The target was a DUF306 domain-containing protein, possibly a single domain of it.

Target sequence: MLRRSSSMRLVCAAALFASLGAGQALAQQKGSRAPQQGEVVVPKAQKVFPTDVQWTLASMNGKSFTSGERPSIMLDGQFRARGFGGCNNFSATAYPLQQQRFAVGPIASTKKACEKGVMDLEKAFLVAFRTAQVWDVKDGYLIIQSQHGELKFQRSI

The starting binder was an 84-residue minibinder: MDFFEVDDEELNSDELKEFRKLFKKLIRVLKKLAKKEGKPERTDLQEWIEAMRKDPKEEKRFFKKANKDDLEYIIKQLEKKLKQ

A model of the two together, with the target as the first chain:
């Protein structure tokens, strides 16, 4: 059932037209994998940006966070970034580009007032995110770099 | 030159014309996807569109980051999703 002619699944076709009727053979059974990636593949020799994953900021400019009020982002497959900046929720368009480059549009955020240290951190985070130039995934971290800083995220639970 | 040193069209570059065509196409595809998925409002997208039209620095910033080939790549990926 998995392999068919052009529609026969395996499409079988492929391979299979012949082997089926009377034959079924199939020598060429392909194992299926877990469903295809949920996401886009494929810059050549390039990593794929991890969309649809919530990422919590682990450090900014090498300084680690110890609070549970850390900034976070999630980018979906339609290039909407949504997240938390430390005080306010925000959204922006964001595009993983070829060669692991990155472009972020203007930030739209809610306008709560929080304690000054929190607001200062939020501003620094959003400036670094807004000016992002490149991204990488390494050792389980998402790393976004700009001329205004490095954001290192760990996957949220 | 920053294509937006002036507001008029006197400084016609084929690249600027093509960039703007691709930008309009990208926006159209994003809006169609949002509608197809039952989520027609995208505040983030509206903010981006307005910034690109109002602020020459914003258009320059984006064009410096995302060249023609990047826009074509992004559009192609989105068009595949639109057909699913």

The target site lay mostly on strands and loops, with nonpolar F79, Y95, L97, A103 and P106 among positively charged R80, R101 and R130. Every structure and outcome described here was computed rather than measured. Each trial altered the reference, meaning the best design so far, and all changes were to the binder.

## Trial 1

D44A+L78K+K81R was far inferior by the score. D44 in helix 2 had rested against target R80, S91, A92 and T93, while L78 and K81 in helix 4 had met target F79 and G77. The variant could not be placed reliably, so its contacts offered no explanation.

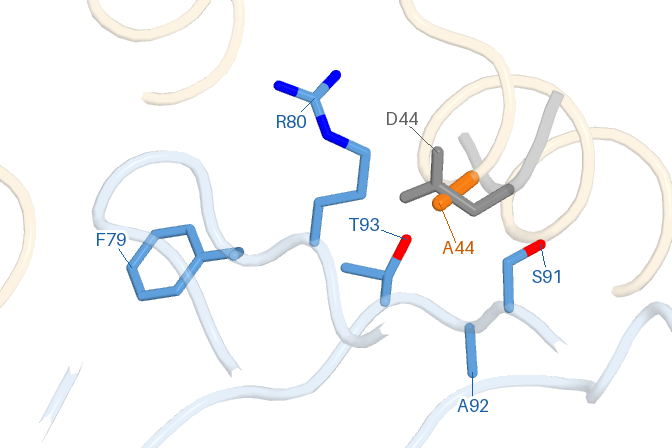
D44A near target R80, S91 and T93, with the old side chain gray, the new orange and target residues blue. Dashes in these pictures mark polar contacts in a single prediction; only those that persist from model to model count as bonds in the text.

## Trial 2

K36R+K39D+K65R was predicted to be helpful and became the reference. Loop residue K39 had put a positive charge near target R80; aspartate formed a salt bridge instead, plausibly turning repulsion into attraction. In helix 3, R65 added contact with target Q133 and a hydrogen bond to the target's F102 backbone. Binder R61 also gained backbone partners in target V104 and R130, while position 36 stayed uninvolved. No single change could be credited.

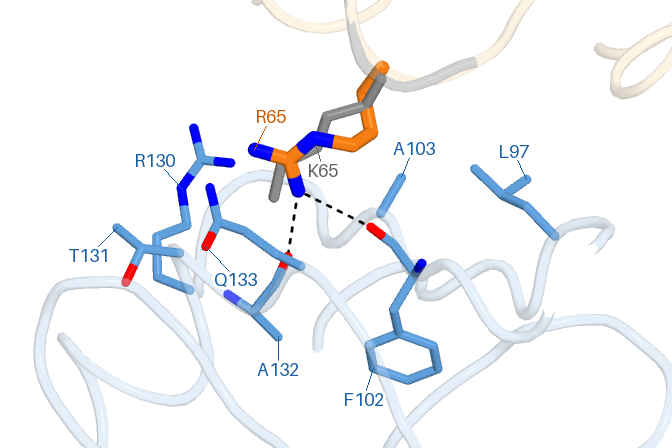
K65R beside target F102, A103, A132 and Q133.

## Trial 3

With E58W+R61I+A66S, the modelled interface deteriorated sharply. Tryptophan lay against target G105, P106 and R130 but gave up the salt bridge to R130. Isoleucine could not make R61's side-chain hydrogen bonds, and serine only grazed target L97. The binder shifted, and the added nonpolar surface apparently did not repay these losses.

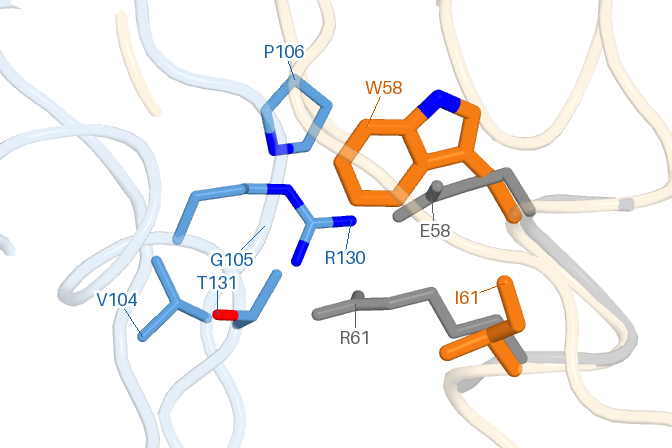
E58W and R61I near target V104, P106 and R130.

## Trial 4

E37K+F62Y+L78M underperformed badly in silico. Lysine in helix 1 lost E37's hydrogen bond to target Q78. Y62 still met target Y95 and A103, and M78 still met target F79, so the contacts explained little of so large a drop.

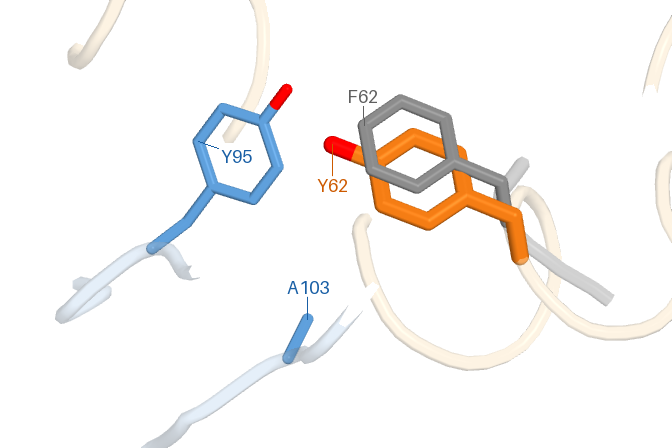
F62Y beside target Y95 and A103.

## Trial 5

L33A+D44N+L78Y was much less likely to bind, by the model. Alanine no longer reached target Q78. Uncharged N44 hydrogen-bonded to target T93 but left S91 and A92, while Y78 stayed on target F79. Looser packing may have contributed.

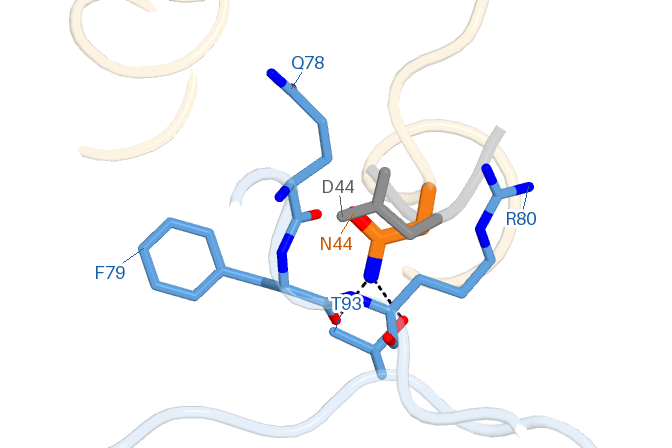
D44N near target R80 and T93, with the old binder overlaid on the new pose.

## Trial 6

V6A+F23Y+E41N outperformed the reference in silico and replaced it. None of these positions, in loops and helix 1, touched the target consistently before or after. An effect on the binder's own fold or charge was possible, but the contacts did not explain the gain.

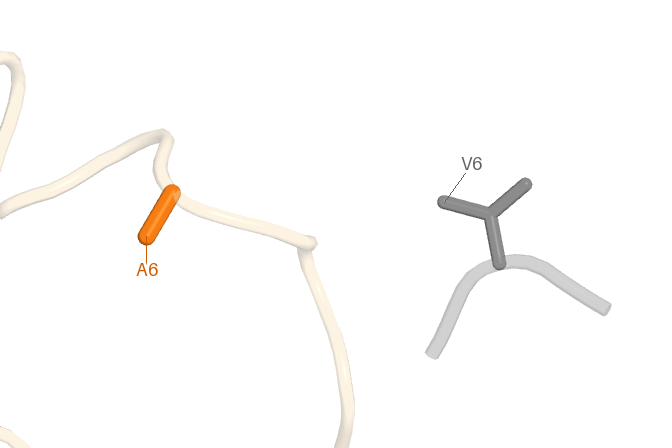
V6A, with no target residue close enough to draw.

## Trial 7

F3P+E37S+D44E was predicted to be very harmful. The longer E44 bridged to target R82 and hydrogen-bonded to S91, abandoning aspartate's packing. The binder moved, and its L26 left target Y95. S37 lost a marginal contact with target Q78, and position 3 made none.

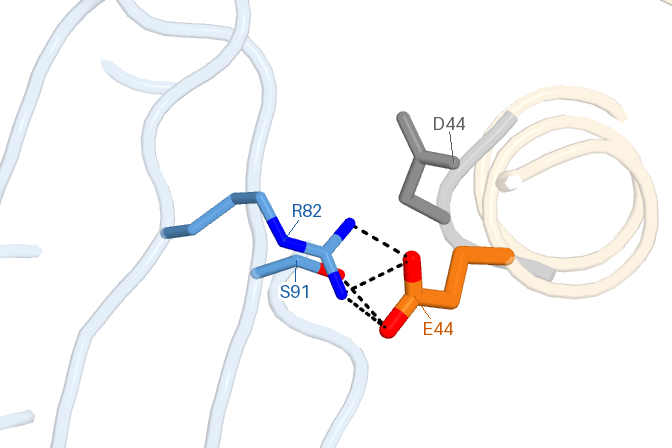
D44E with target R82 and S91.

## Trial 8

By the score, F3P+D44E+I74V was inferior. V74 retained isoleucine's partners, target F79 and Y95. E44 again paired with target R82 in a shifted pose, and binder D39 lost its bridge to target R80. The new salt bridge may have come at the expense of the original fit.

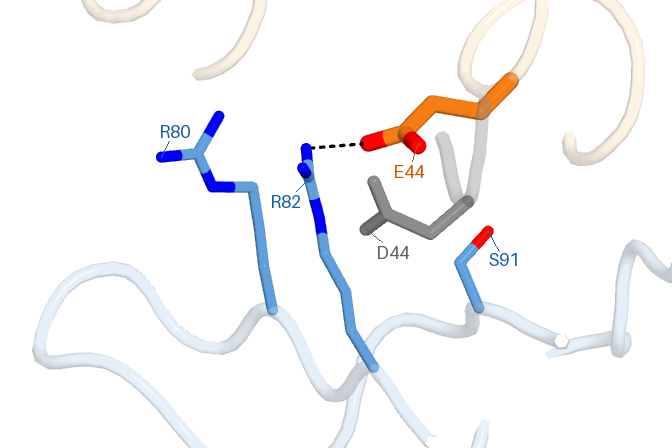
D44E near target R80, R82 and S91.

## Trial 9

The modelled interface deteriorated greatly under L30F+L33F+L78K. In helix 1, F30 packed against target F79 and Y95, beyond leucine's light touch, and F33 stayed on target Q78. K78 traded contact with target F79 for a hydrogen bond to Q78. Crowding or the loss of leucine's fit at 78 could have been responsible.

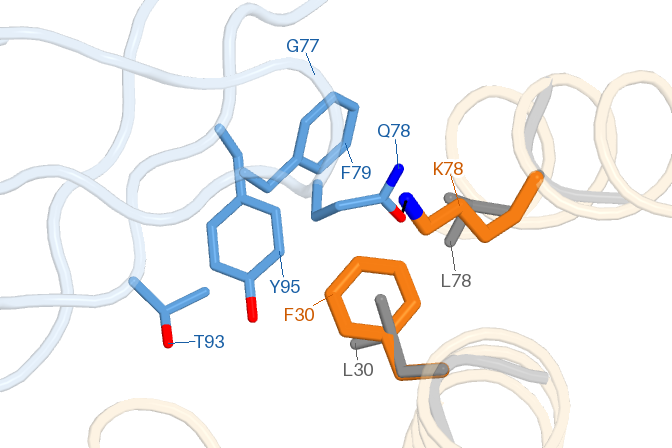
L78K and L30F around target Q78, F79 and Y95.

## Trial 10

L26H+E58K+A66N left the design less likely to bind, by the model. Reversing the charge at 58 removed the bridge to target R130, and N66 scarcely reached target L97. H26 remained on target Y95, but binder W48 and F62 lost that ring as the pose changed, probably weakening the nonpolar core.

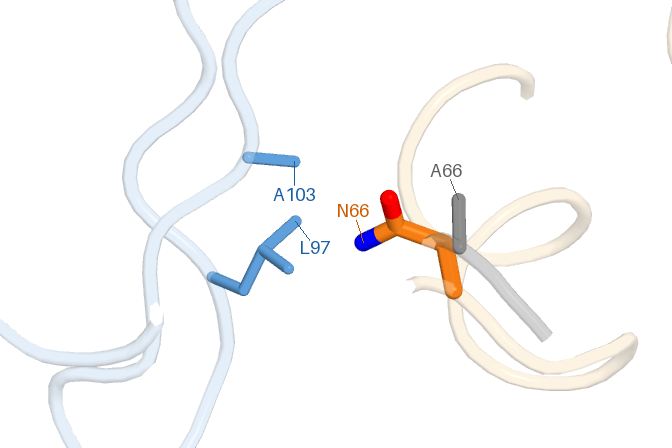
A66N near target L97 and A103.

## Trial 11

D2E+R65A+D69E was predicted to be harmless, though no gain, and the reference stayed. A65 lost arginine's contacts with target F102, A103 and Q133. Positions 65 and 69 kept hydrogen bonds to target R101 and Q98 through their own backbones, which need no particular side chain. Position 2 remained uninvolved. The arginine thus appeared dispensable.

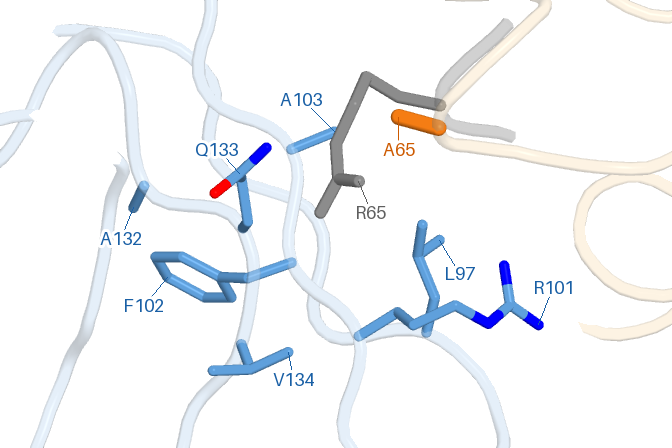
R65A near target R101, F102, A103 and Q133.

## Trial 12

In silico, F3T+L30M+D70Y underperformed. D70 in helix 4 had hydrogen-bonded to target Q98 and bridged to target R101. Tyrosine kept neither interaction, resting instead on target P43, L97 and Q98. M30 gained packing on target F79 and Y95, evidently without compensating, and T3 made no lasting contact.

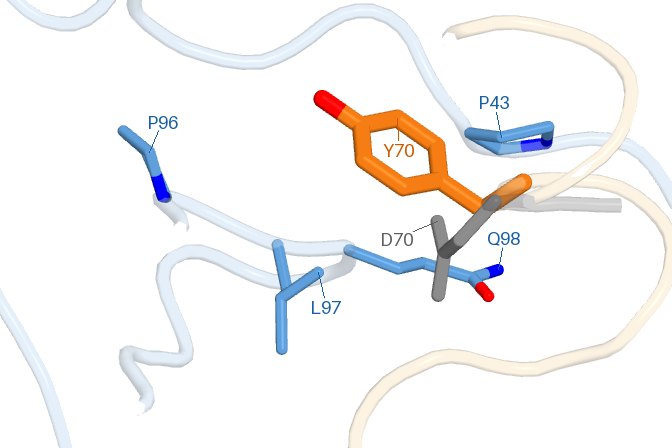
D70Y among target P43, L97 and Q98.

## Trial 13

F4L+D44L+A66G scored as far inferior. Leucine removed the negative charge beside target R80, glycine removed the methyl group that had met target L97, and F4 had had no regular partner. No dependable pose emerged, leaving the cause uncertain.

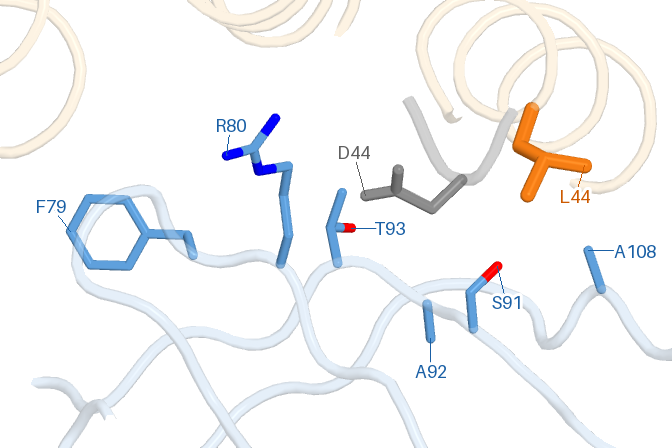
D44L near target R80, S91, A92 and T93.

## Trial 14

D2E+K64L+D70E was predicted to do considerable harm. E70 kept the bridge to target R101 but lost the hydrogen bond to target Q98's side chain. E2 and L64, previously uninvolved, brushed target V134 and R101. The binder shifted, separating its F62 and A66 from target A103 and L97. Since D2E had been tolerated in trial 11, the other changes were likelier causes.

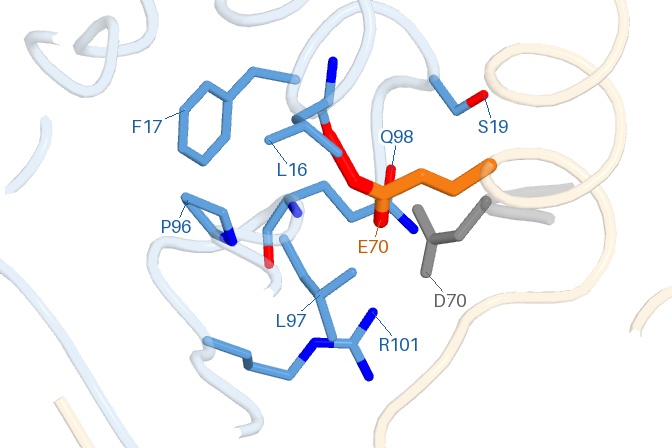
D70E beside target L97, Q98 and R101.

## Trial 15

By the model, R61L+D70T+L78Y made binding far less likely. L61 lost the hydrogen bonds to the target's V104 and R130 backbone, and T70 only skimmed target L97 and R101. Y78 still met target F79, but the pose moved, plausibly for want of those polar anchors.

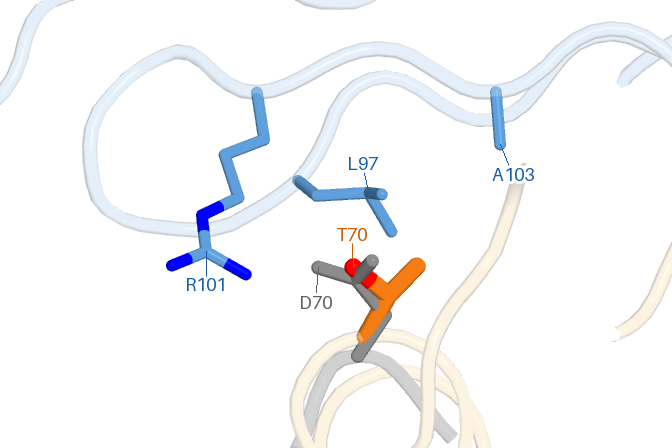
D70T near target L97 and R101.

## Trial 16

D2S+L26A+D44Q made the modelled interface deteriorate severely. Alanine fell short of target Y95, and S2 stayed clear of the target. Q44 held only target S91, while binder R42 lost target Q78 and R80. Both the smaller residue at 26 and the longer one at 44 may have loosened the fit.

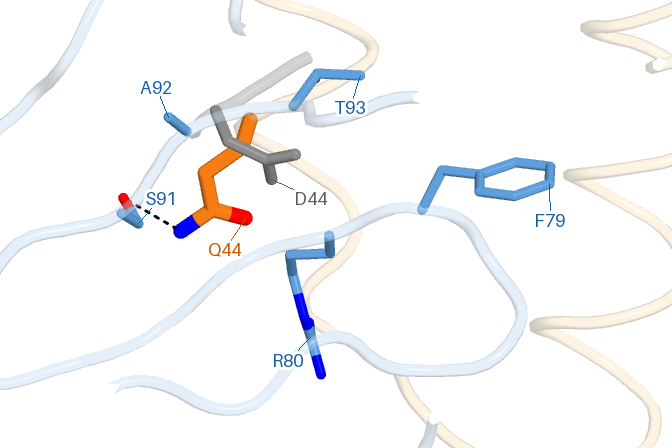
D44Q near target R80, S91 and T93.

## What the target wants

The best design came from trial 6, carried K36R+K39D+K65R and V6A+F23Y+E41N, and was far superior to the start by the score, with a confidently predicted interface.

Final sequence: MDFFEADDEELNSDELKEFRKLYKKLIRVLKKLAKREGDPNRTDLQEWIEAMRKDPKEEKRFFKRANKDDLEYIIKQLEKKLKQ

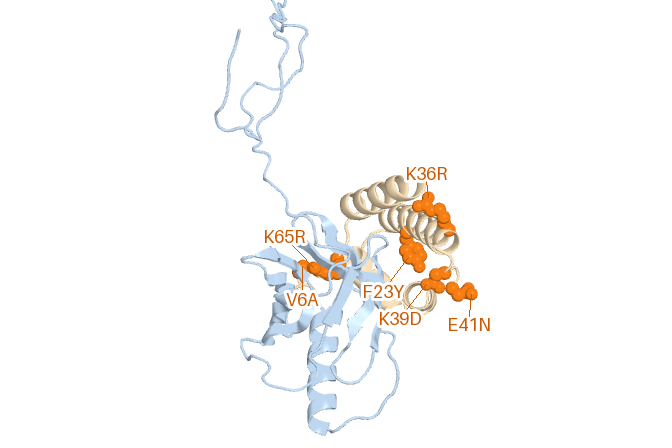
The final complex, target pale blue and binder pale orange, with side chains differing from the start as orange spheres.

Because changes always came in groups, preferences at single positions remain inferences. The predictions favor a nonpolar core: binder L26, W48, F62 and I74 around target Y95, I74 and L78 on target F79, and small A66 against target L97. Around it, they favor acids facing the target's arginines, with D39 at R80, E58 at R130 and D70 at R101, plus binder R61 to hydrogen-bond with the target backbone. Position 65 tolerated alanine.

Size seemed to matter alongside charge. Every trial replacing D44 or D70 fared worse, even with glutamate, as did every trial replacing L78, even with methionine. The predictions therefore favor short aspartates at 44 and 70 and leucine at 78, and argue against trading polar anchors for nonpolar bulk or accepting new contacts that move the binder from its pose.